# Antibody variants against the B5 domain of phenylalanine–tRNA ligase

The target, the B5 domain of the *Oceanobacillus iheyensis* phenylalanine–tRNA ligase beta subunit: KSTKEVKVPLTQVNQRLGMELTEKDVQSVLNRLKFDFDQDGHTFIVHVPTRRRDITIFEDMLEEIIRIHGYDHLPY

The starting antibody Fv: VH: EVQLVESGGGLVQPGRSLRLSCTASGFSVSSYIMDWVRQAPGKGLEWVAEIGPEGVVTHTEYAESVKGRFTISRDDSKSIVYLQMNSLRTEDTALYYCTRESTVYDGDKKYLYMDVWGKGTTVTVSS VL: DIQMTQSPSSVSASVGDRVTITCRASQSVRSNVNWYQQKPGKAPKLLIYKASTLQSGVPSRFSGSGSGTDFTLTISSLQPEDFASYFCQQVGYEPITFGGGTKVEME

The predicted pose of the binder on its target:
Amino acid sequence: KSTKEVKVPLTQVNQRLGMELTEKDVQSVLNRLKFDFDQDGHTFIVHVPTRRRDITIFEDMLEEIIRIHGYDHLPY
Amino acid sequence: EVQLVESGGGLVQPGRSLRLSCTASGFSVSSYIMDWVRQAPGKGLEWVAEIGPEGVVTHTEYAESVKGRFTISRDDSKSIVYLQMNSLRTEDTALYYCTRESTVYDGDKKYLYMDVWGKGTTVTVSS
Amino acid sequence: DIQMTQSPSSVSASVGDRVTITCRASQSVRSNVNWYQQKPGKAPKLLIYKASTLQSGVPSRFSGSGSGTDFTLTISSLQPEDFASYFCQQVGYEPITFGGGTKVEME
């Protein structure tokens, strides 16, 4: 009601970033953002507050993961 | 022609109430995010409140400085957006603009901007 | 809340000058920045949305750039009608916030 759902499959996160993030890595990002989530296997169903007008699709969450996890962790 | 016209401003004493109206023409207010933005004399712009498009749950949000005192609402049949301002303070003195936010898509990504502004209505809160 | 720090607060310039106005967000707002022009006694007018896209009817001498935290509005060759105040705005987060404004005035 005051949130919107964005699906974040861990495999797609790692595919897009060329990384091997764990579920705990993604959970840490979501906890830092204070976003609630459910999990369906390795897919996070993220409940994004409507105040975040900038987050509506998977690619938006991917940018948050990069920002919070840090560019120093991107592979060469 | 798309147009917004504000009304209801005036001089009031602190602690009193005013209700601003924003009459829209040329579009459906229920299909857009509508906002109130204010500008104190000689100062910059301050967002005050928003009301989202009609849906299962209509989104509203407020600036912290007005939360609990101001209420944004709309009457879709009259194409009017309201701002009920209670417990007015001298710092609420400003020119109040009604605005419409439009959406553009770049792929699936949504971007918002205030493309239509009224001329504003003046609220002066003074003893 | 996202603070939008706009500089300079004013600039004196002549017709024909290149004018650059910057805006910095206290955290990333991606490309969710708009620019507005406001002439005395008038409502703001949208110039640029999505950081760099000109609104319909806005002259091409206006341009915007930036993403993330740092944004720039440029007037390539100032015209007499461009003496006005300019505001950046972020719309990525609630509350929506504006920069403090930049007054462009005749030298």

The target site comprises loop residues T50–D54, T56 and I57, and helical residues R16, L17, E59, D60, L62–E64, I66 and R67. HC and LC mark the antibody's heavy and light chains, each numbered sequentially.

All structures and binding changes here are computed rather than measured. Each trial mutates the template, the best design so far. Initially this is the starting antibody, which has no reliable placement on the target.

## CDR-H3 and the light-chain loops

What does HC K109N do in CDR-H3, where the lysine has no assignable contacts? Computed binding goes down. The variant cannot be placed reliably either, so contacts offer no explanation.

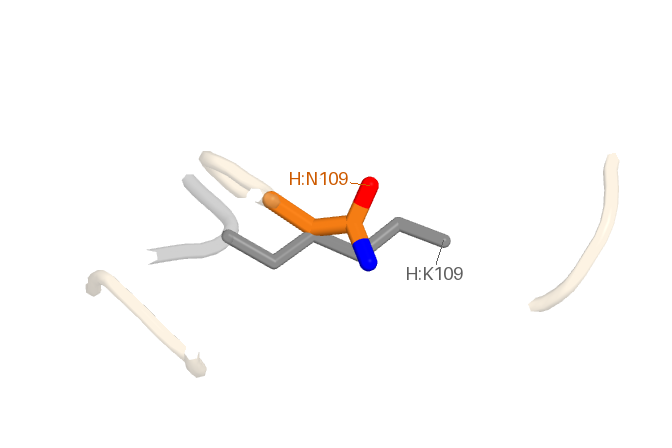
HC K109N, with the old binder overlaid on the new pose, the old side chain gray and the new orange; target residues, blue in close-ups, are too distant to appear. Here and below, any dashes link polar atoms that lie close in one sampled model; the text counts only contacts that most of the models share.

What about LC R30H + G92Y, at CDR-L1 and CDR-L3 positions whose partners are likewise undefined? The pair lowers computed binding. The pose remains uncertain, and neither mutation can be singled out.

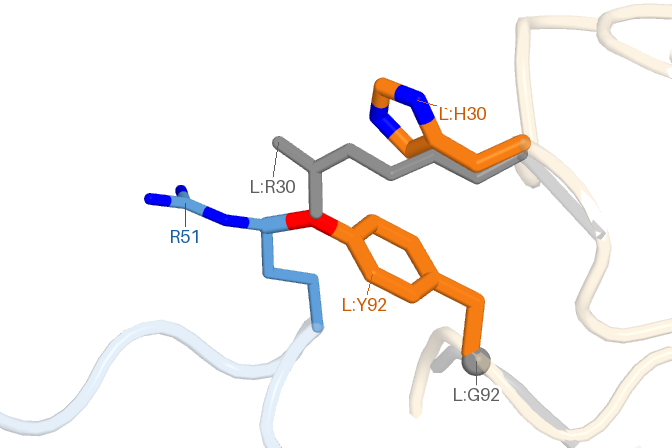
LC R30H + G92Y near target R51, with the old binder overlaid on the new pose.

HC L112V shortens a CDR-H3 leucine, also without established contacts. How does it fare? Computed binding falls, with no dependable structure to show why.

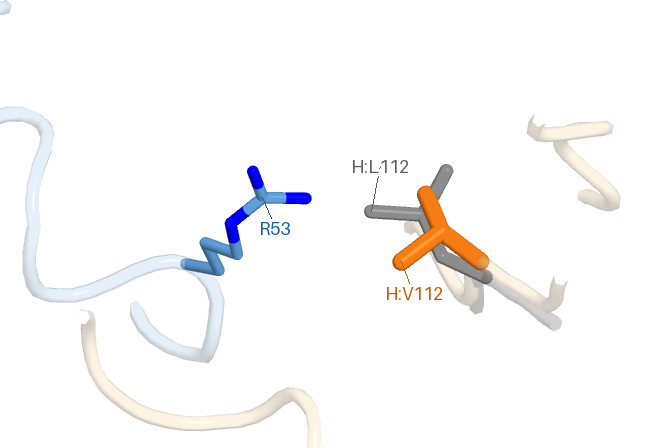
HC L112V beside target R53.

What happens when LC G92L gives the still unplaced CDR-L3 glycine an aliphatic side chain? Computed binding goes up sharply, and this variant becomes the template. In the now credible pose, LC L92 forms a backbone-to-backbone hydrogen bond with target R53 and rests against D54. Leucine may steady the loop while adding a surface that fits. The earlier tyrosine may have been too bulky, or masked by its companion mutation.

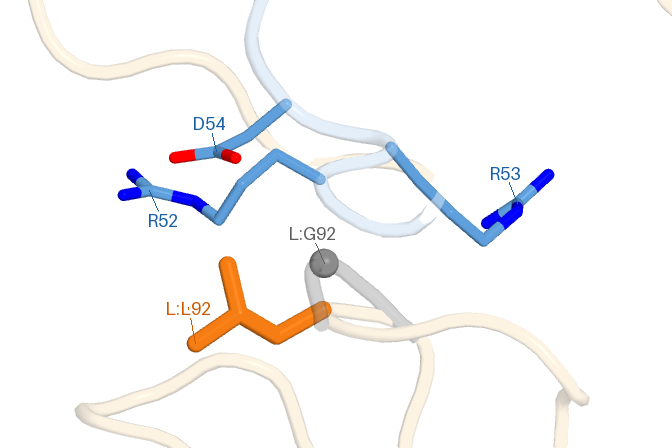
LC G92L with target R52, R53 and D54.

## CDR-L1 and a patch of mixed charge

In this template, LC R30 forms salt bridges with target D54 and E64, lies against R67, and sits near the positive charges of both R52 and R67. What does LC R30N do? It brings computed binding down. Asparagine finds no lasting partner, suggesting that the bridges outweigh any repulsion. Elsewhere, LC E94 gains packing against target R51, while HC Y105 loses its packing against D60.

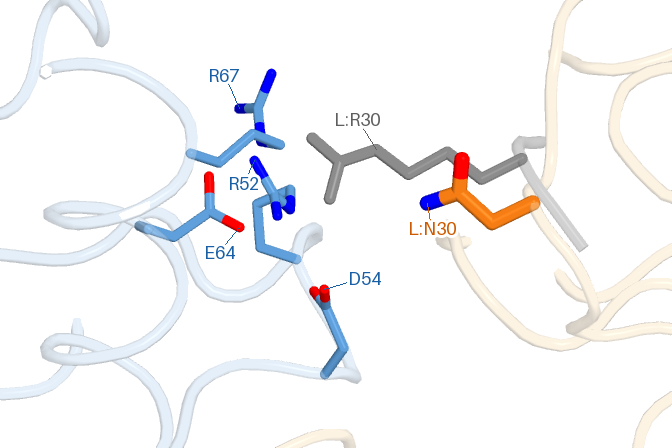
LC R30N amid target R52, D54, E64 and R67.

LC R30K + E94T keeps that positive charge and replaces a glutamate that touches target R53 and hydrogen-bonds, backbone to backbone, with R51. Which way does the prediction move? Computed binding goes down. LC T94 preserves the glutamate's contacts, and HC E61 gains a hydrogen bond to target T50. LC K30 still bridges to target E64 but loses the D54 bridge and R67 packing. Arginine's broader head may span this patch better, although the paired mutations leave the cause open.

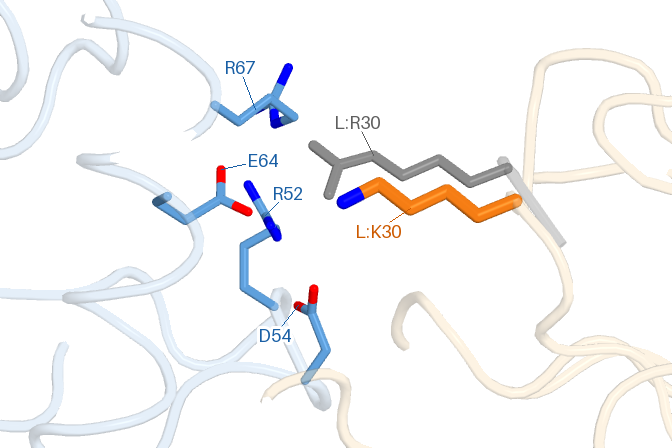
LC R30K with target R52, D54, E64 and R67.

## CDR-H3 and the acidic helix

HC E101 forms a salt bridge with target R53, while HC Y105 leans on and hydrogen-bonds to D60. What follows from HC E101Y + Y105N? Computed binding drops steeply. The antibody no longer has a reliable pose, plausibly through loss of the charge pair, the aromatic contact or both.

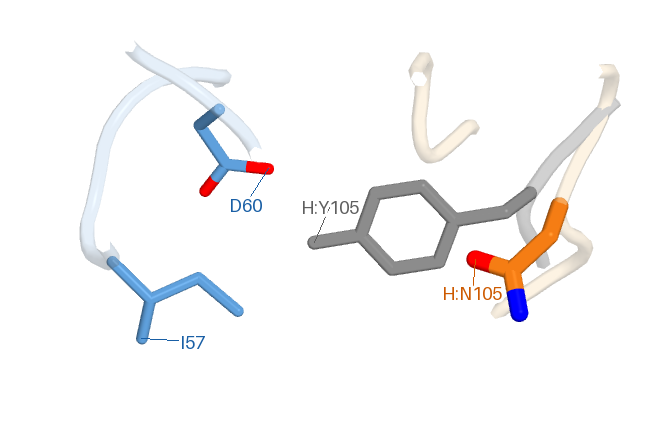
HC Y105N near target I57 and D60, with the variant overlaid on the template's pose.

How does HC K109Y + LC L92E fare, replacing a lysine that touches target E63 and the leucine beside R53 and D54? A large fall in computed binding follows, and the placement becomes uncertain. The new glutamate may be repelled by target D54, but the tyrosine could also contribute.

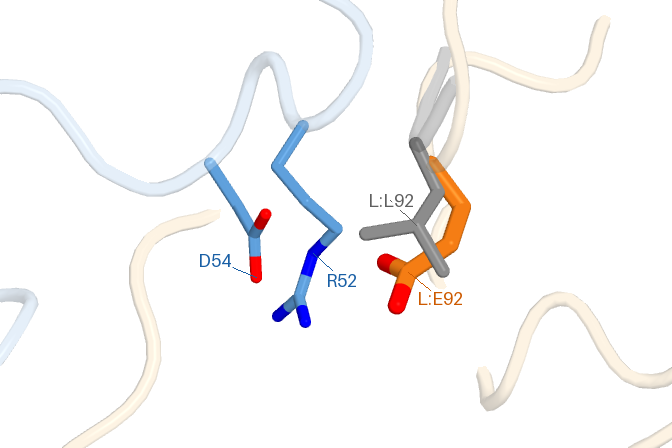
LC L92E near target R52 and D54, with the variant overlaid on the template's pose.

HC D108 touches target E63 despite their like charges. HC K110 contacts target D54, hydrogen-bonds to T56 and forms a salt bridge with D60. What does HC D108I + K110N do? It sends computed binding far down. No trustworthy pose remains, so perhaps losing the lysine's network outweighs any relief from removing the aspartate.

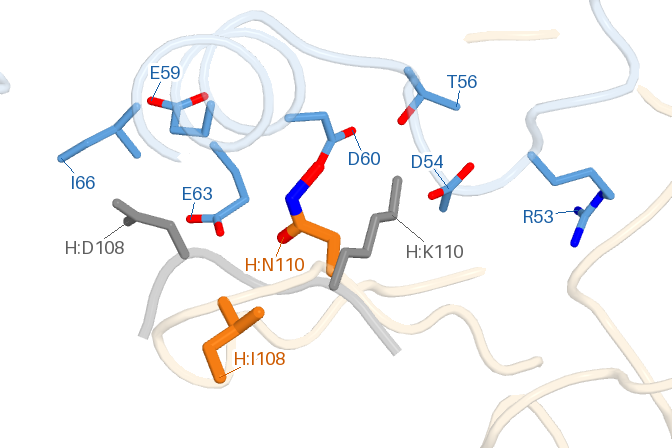
HC D108I + K110N with target D54, T56, D60, E63 and their neighbours.

What if HC K109H + LC R30L replaces both the lysine against target E63 and the arginine bridging D54 and E64? Computed binding declines. HC H109 hydrogen-bonds to target E63, while LC L30 retains only the R67 contact. LC E94 gains packing against target R51, and HC Y105 loses it against D60. The resemblance to LC R30N points to the missing salt bridges, without isolating them.

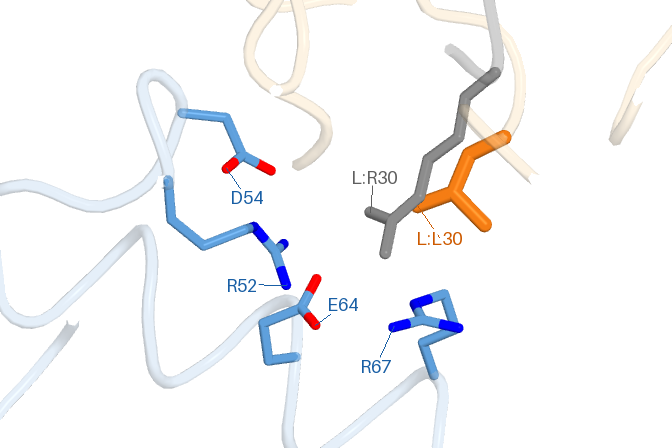
LC R30L facing target R52, D54, E64 and R67.

## CDR-L3 and the arginine-rich loop

LC Y93 lies against target R51 and R52. What is the effect of LC Y93R? Computed binding plunges, and the complex can no longer be modelled with confidence. An aromatic ring can lie comfortably along arginines, whereas another positive charge is probably repelled.

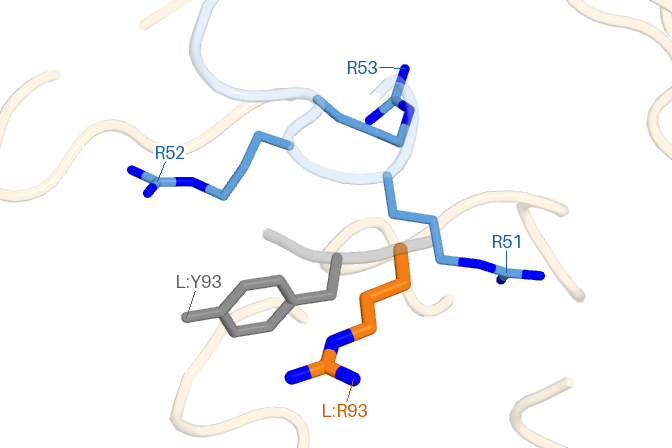
LC Y93R beside target R51, R52 and R53.

What does LC E94S do to the design, shrinking the glutamate that touches target R53 and bonds to the R51 backbone? Computed binding rises, and the serine joins the template. It keeps both contacts and also nestles against target R51, suggesting that a shorter side chain fits more easily. HC E61 gains a hydrogen bond to target T50, though HC Y105 loses its packing against D60.

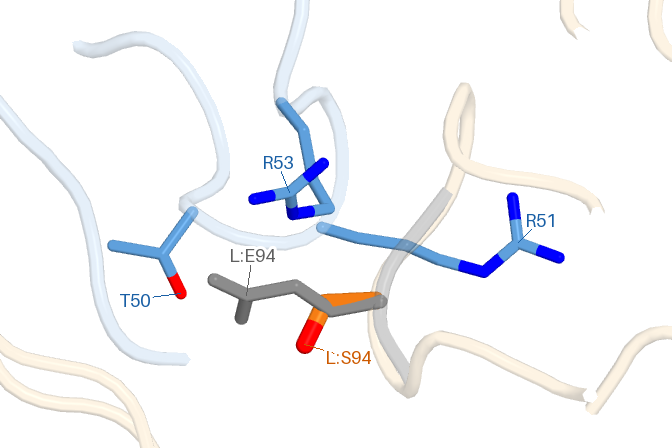
LC E94S with target T50, R51 and R53.

HC D108F + LC S94D changes the aspartate beside target E63 and the serine against R51 and R53. What results? Computed binding goes up, and both mutations enter the template. HC F108 spreads across target E59, L62, E63 and I66, while LC D94 keeps serine's contacts and adds a salt bridge to R53. HC Y105 regains its packing against target D60, and HC E61 loses its bond to T50. Trading repulsion for nonpolar contact could help, as could the new bridge; their shares cannot be separated.

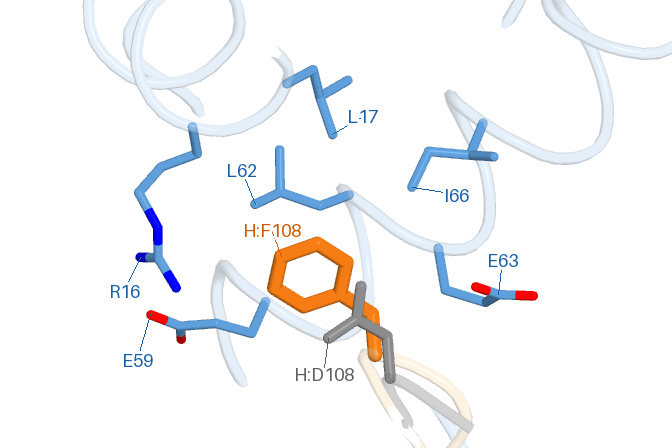
HC D108F with target R16, L17, E59, L62, E63 and I66.

## CDR-H3 across loop and helix

HC E101L puts leucine in place of the glutamate paired with target R53. How does the design respond? Computed binding goes down sharply. Leucine only grazes target R53, and LC V91 loses its backbone hydrogen bond to that arginine. New contacts from HC Y105 to target I57 and HC F108 to L17 do not compensate. The glutamate probably both balances and positions the arginine.

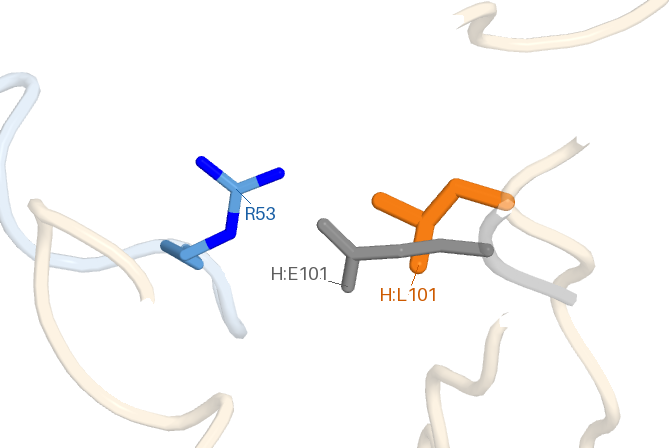
HC E101L next to target R53.

What comes of HC K109R + LC Y93R, replacing the lysine against target E63 and the tyrosine against R51 and R52? The loss in computed binding is large. HC R109 adds a salt bridge to target E63, HC E61 bonds to T50, and LC D94 gains a backbone hydrogen bond to R51. However, LC R93 loses contact with target R51 and brings like charge against R52. It is the likelier cause, given its earlier result alone.

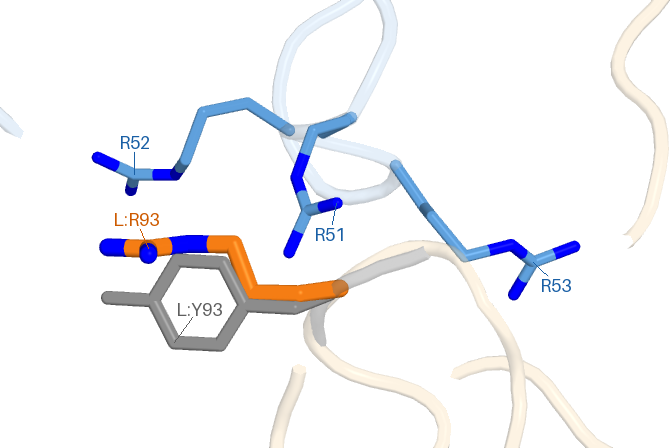
LC Y93R with target R51, R52 and R53.

What does HC K110L do, exchanging the lysine that spans target D54, T56 and D60 for a nonpolar residue? Computed binding falls a long way, and the pose becomes unreliable. Leucine's side chain can supply neither the hydrogen bond nor the salt bridge, which suggests that these anchor the loop.

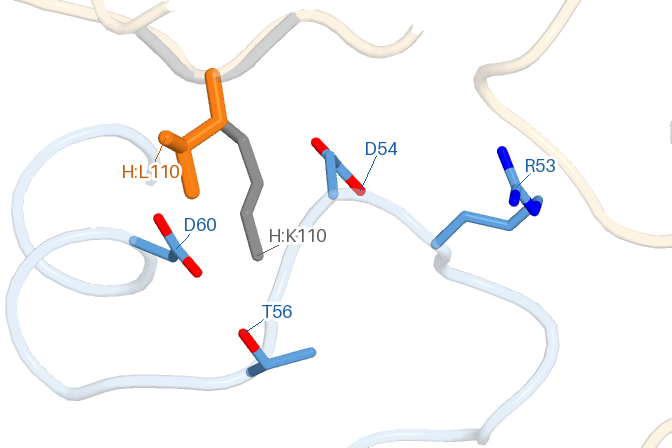
HC K110L near target R53, D54, T56 and D60, with the variant overlaid on the template's pose.

HC F108G removes the ring covering target E59, L62, E63 and I66. What happens? Computed binding goes down. Glycine merely brushes target E63, although HC K109 gains a salt bridge there. The ring's packing therefore appears useful in itself, and glycine may also loosen the loop.

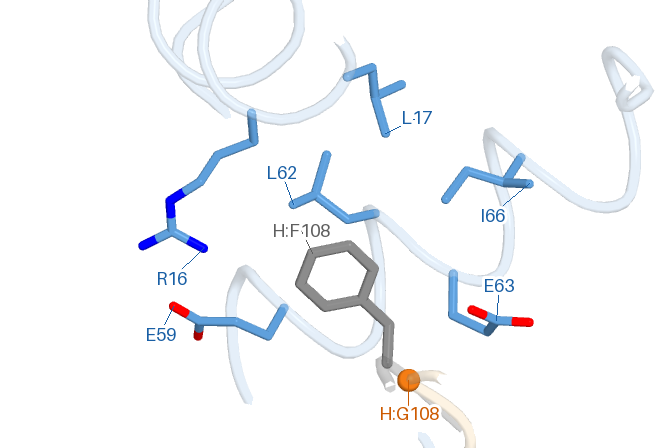
HC F108G with target R16, L17, E59, L62, E63 and I66.

## The whole interface

The best design carries HC D108F + LC G92L + LC E94D, with computed binding far above the start: VH: EVQLVESGGGLVQPGRSLRLSCTASGFSVSSYIMDWVRQAPGKGLEWVAEIGPEGVVTHTEYAESVKGRFTISRDDSKSIVYLQMNSLRTEDTALYYCTRESTVYDGFKKYLYMDVWGKGTTVTVSS VL: DIQMTQSPSSVSASVGDRVTITCRASQSVRSNVNWYQQKPGKAPKLLIYKASTLQSGVPSRFSGSGSGTDFTLTISSLQPEDFASYFCQQVLYDPITFGGGTKVEME

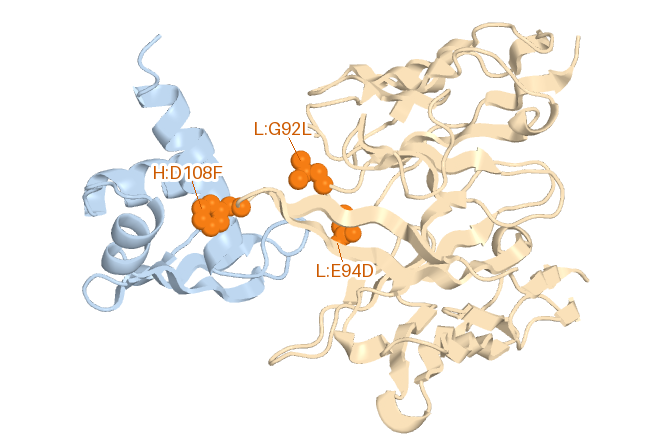
The final complex, with the target pale blue, the antibody pale orange and side chains that differ from the start as orange spheres.

The predictions favor a binder that surrounds target R53. Acids at HC E50, HC E101 and LC D94 form salt bridges with it, HC L112 and LC I96 supply nonpolar contact, and the backbones of LC V91 and L92 add hydrogen bonds. Along that same target loop, they favor leucine at LC 92, tyrosine at LC 93 and a short side chain at LC 94.

Toward the helix, the preferred residues are arginine at LC 30 for target D54 and E64, lysine at HC 110 for target T56 and D60, and phenylalanine at HC 108 for the surface around target L62 and I66. HC Y105 also engages target D60, though it is never tested alone.

The predictions argue most clearly against positive charge at LC 93 and against replacing the charged anchors HC E101 and HC K110 with nonpolar side chains.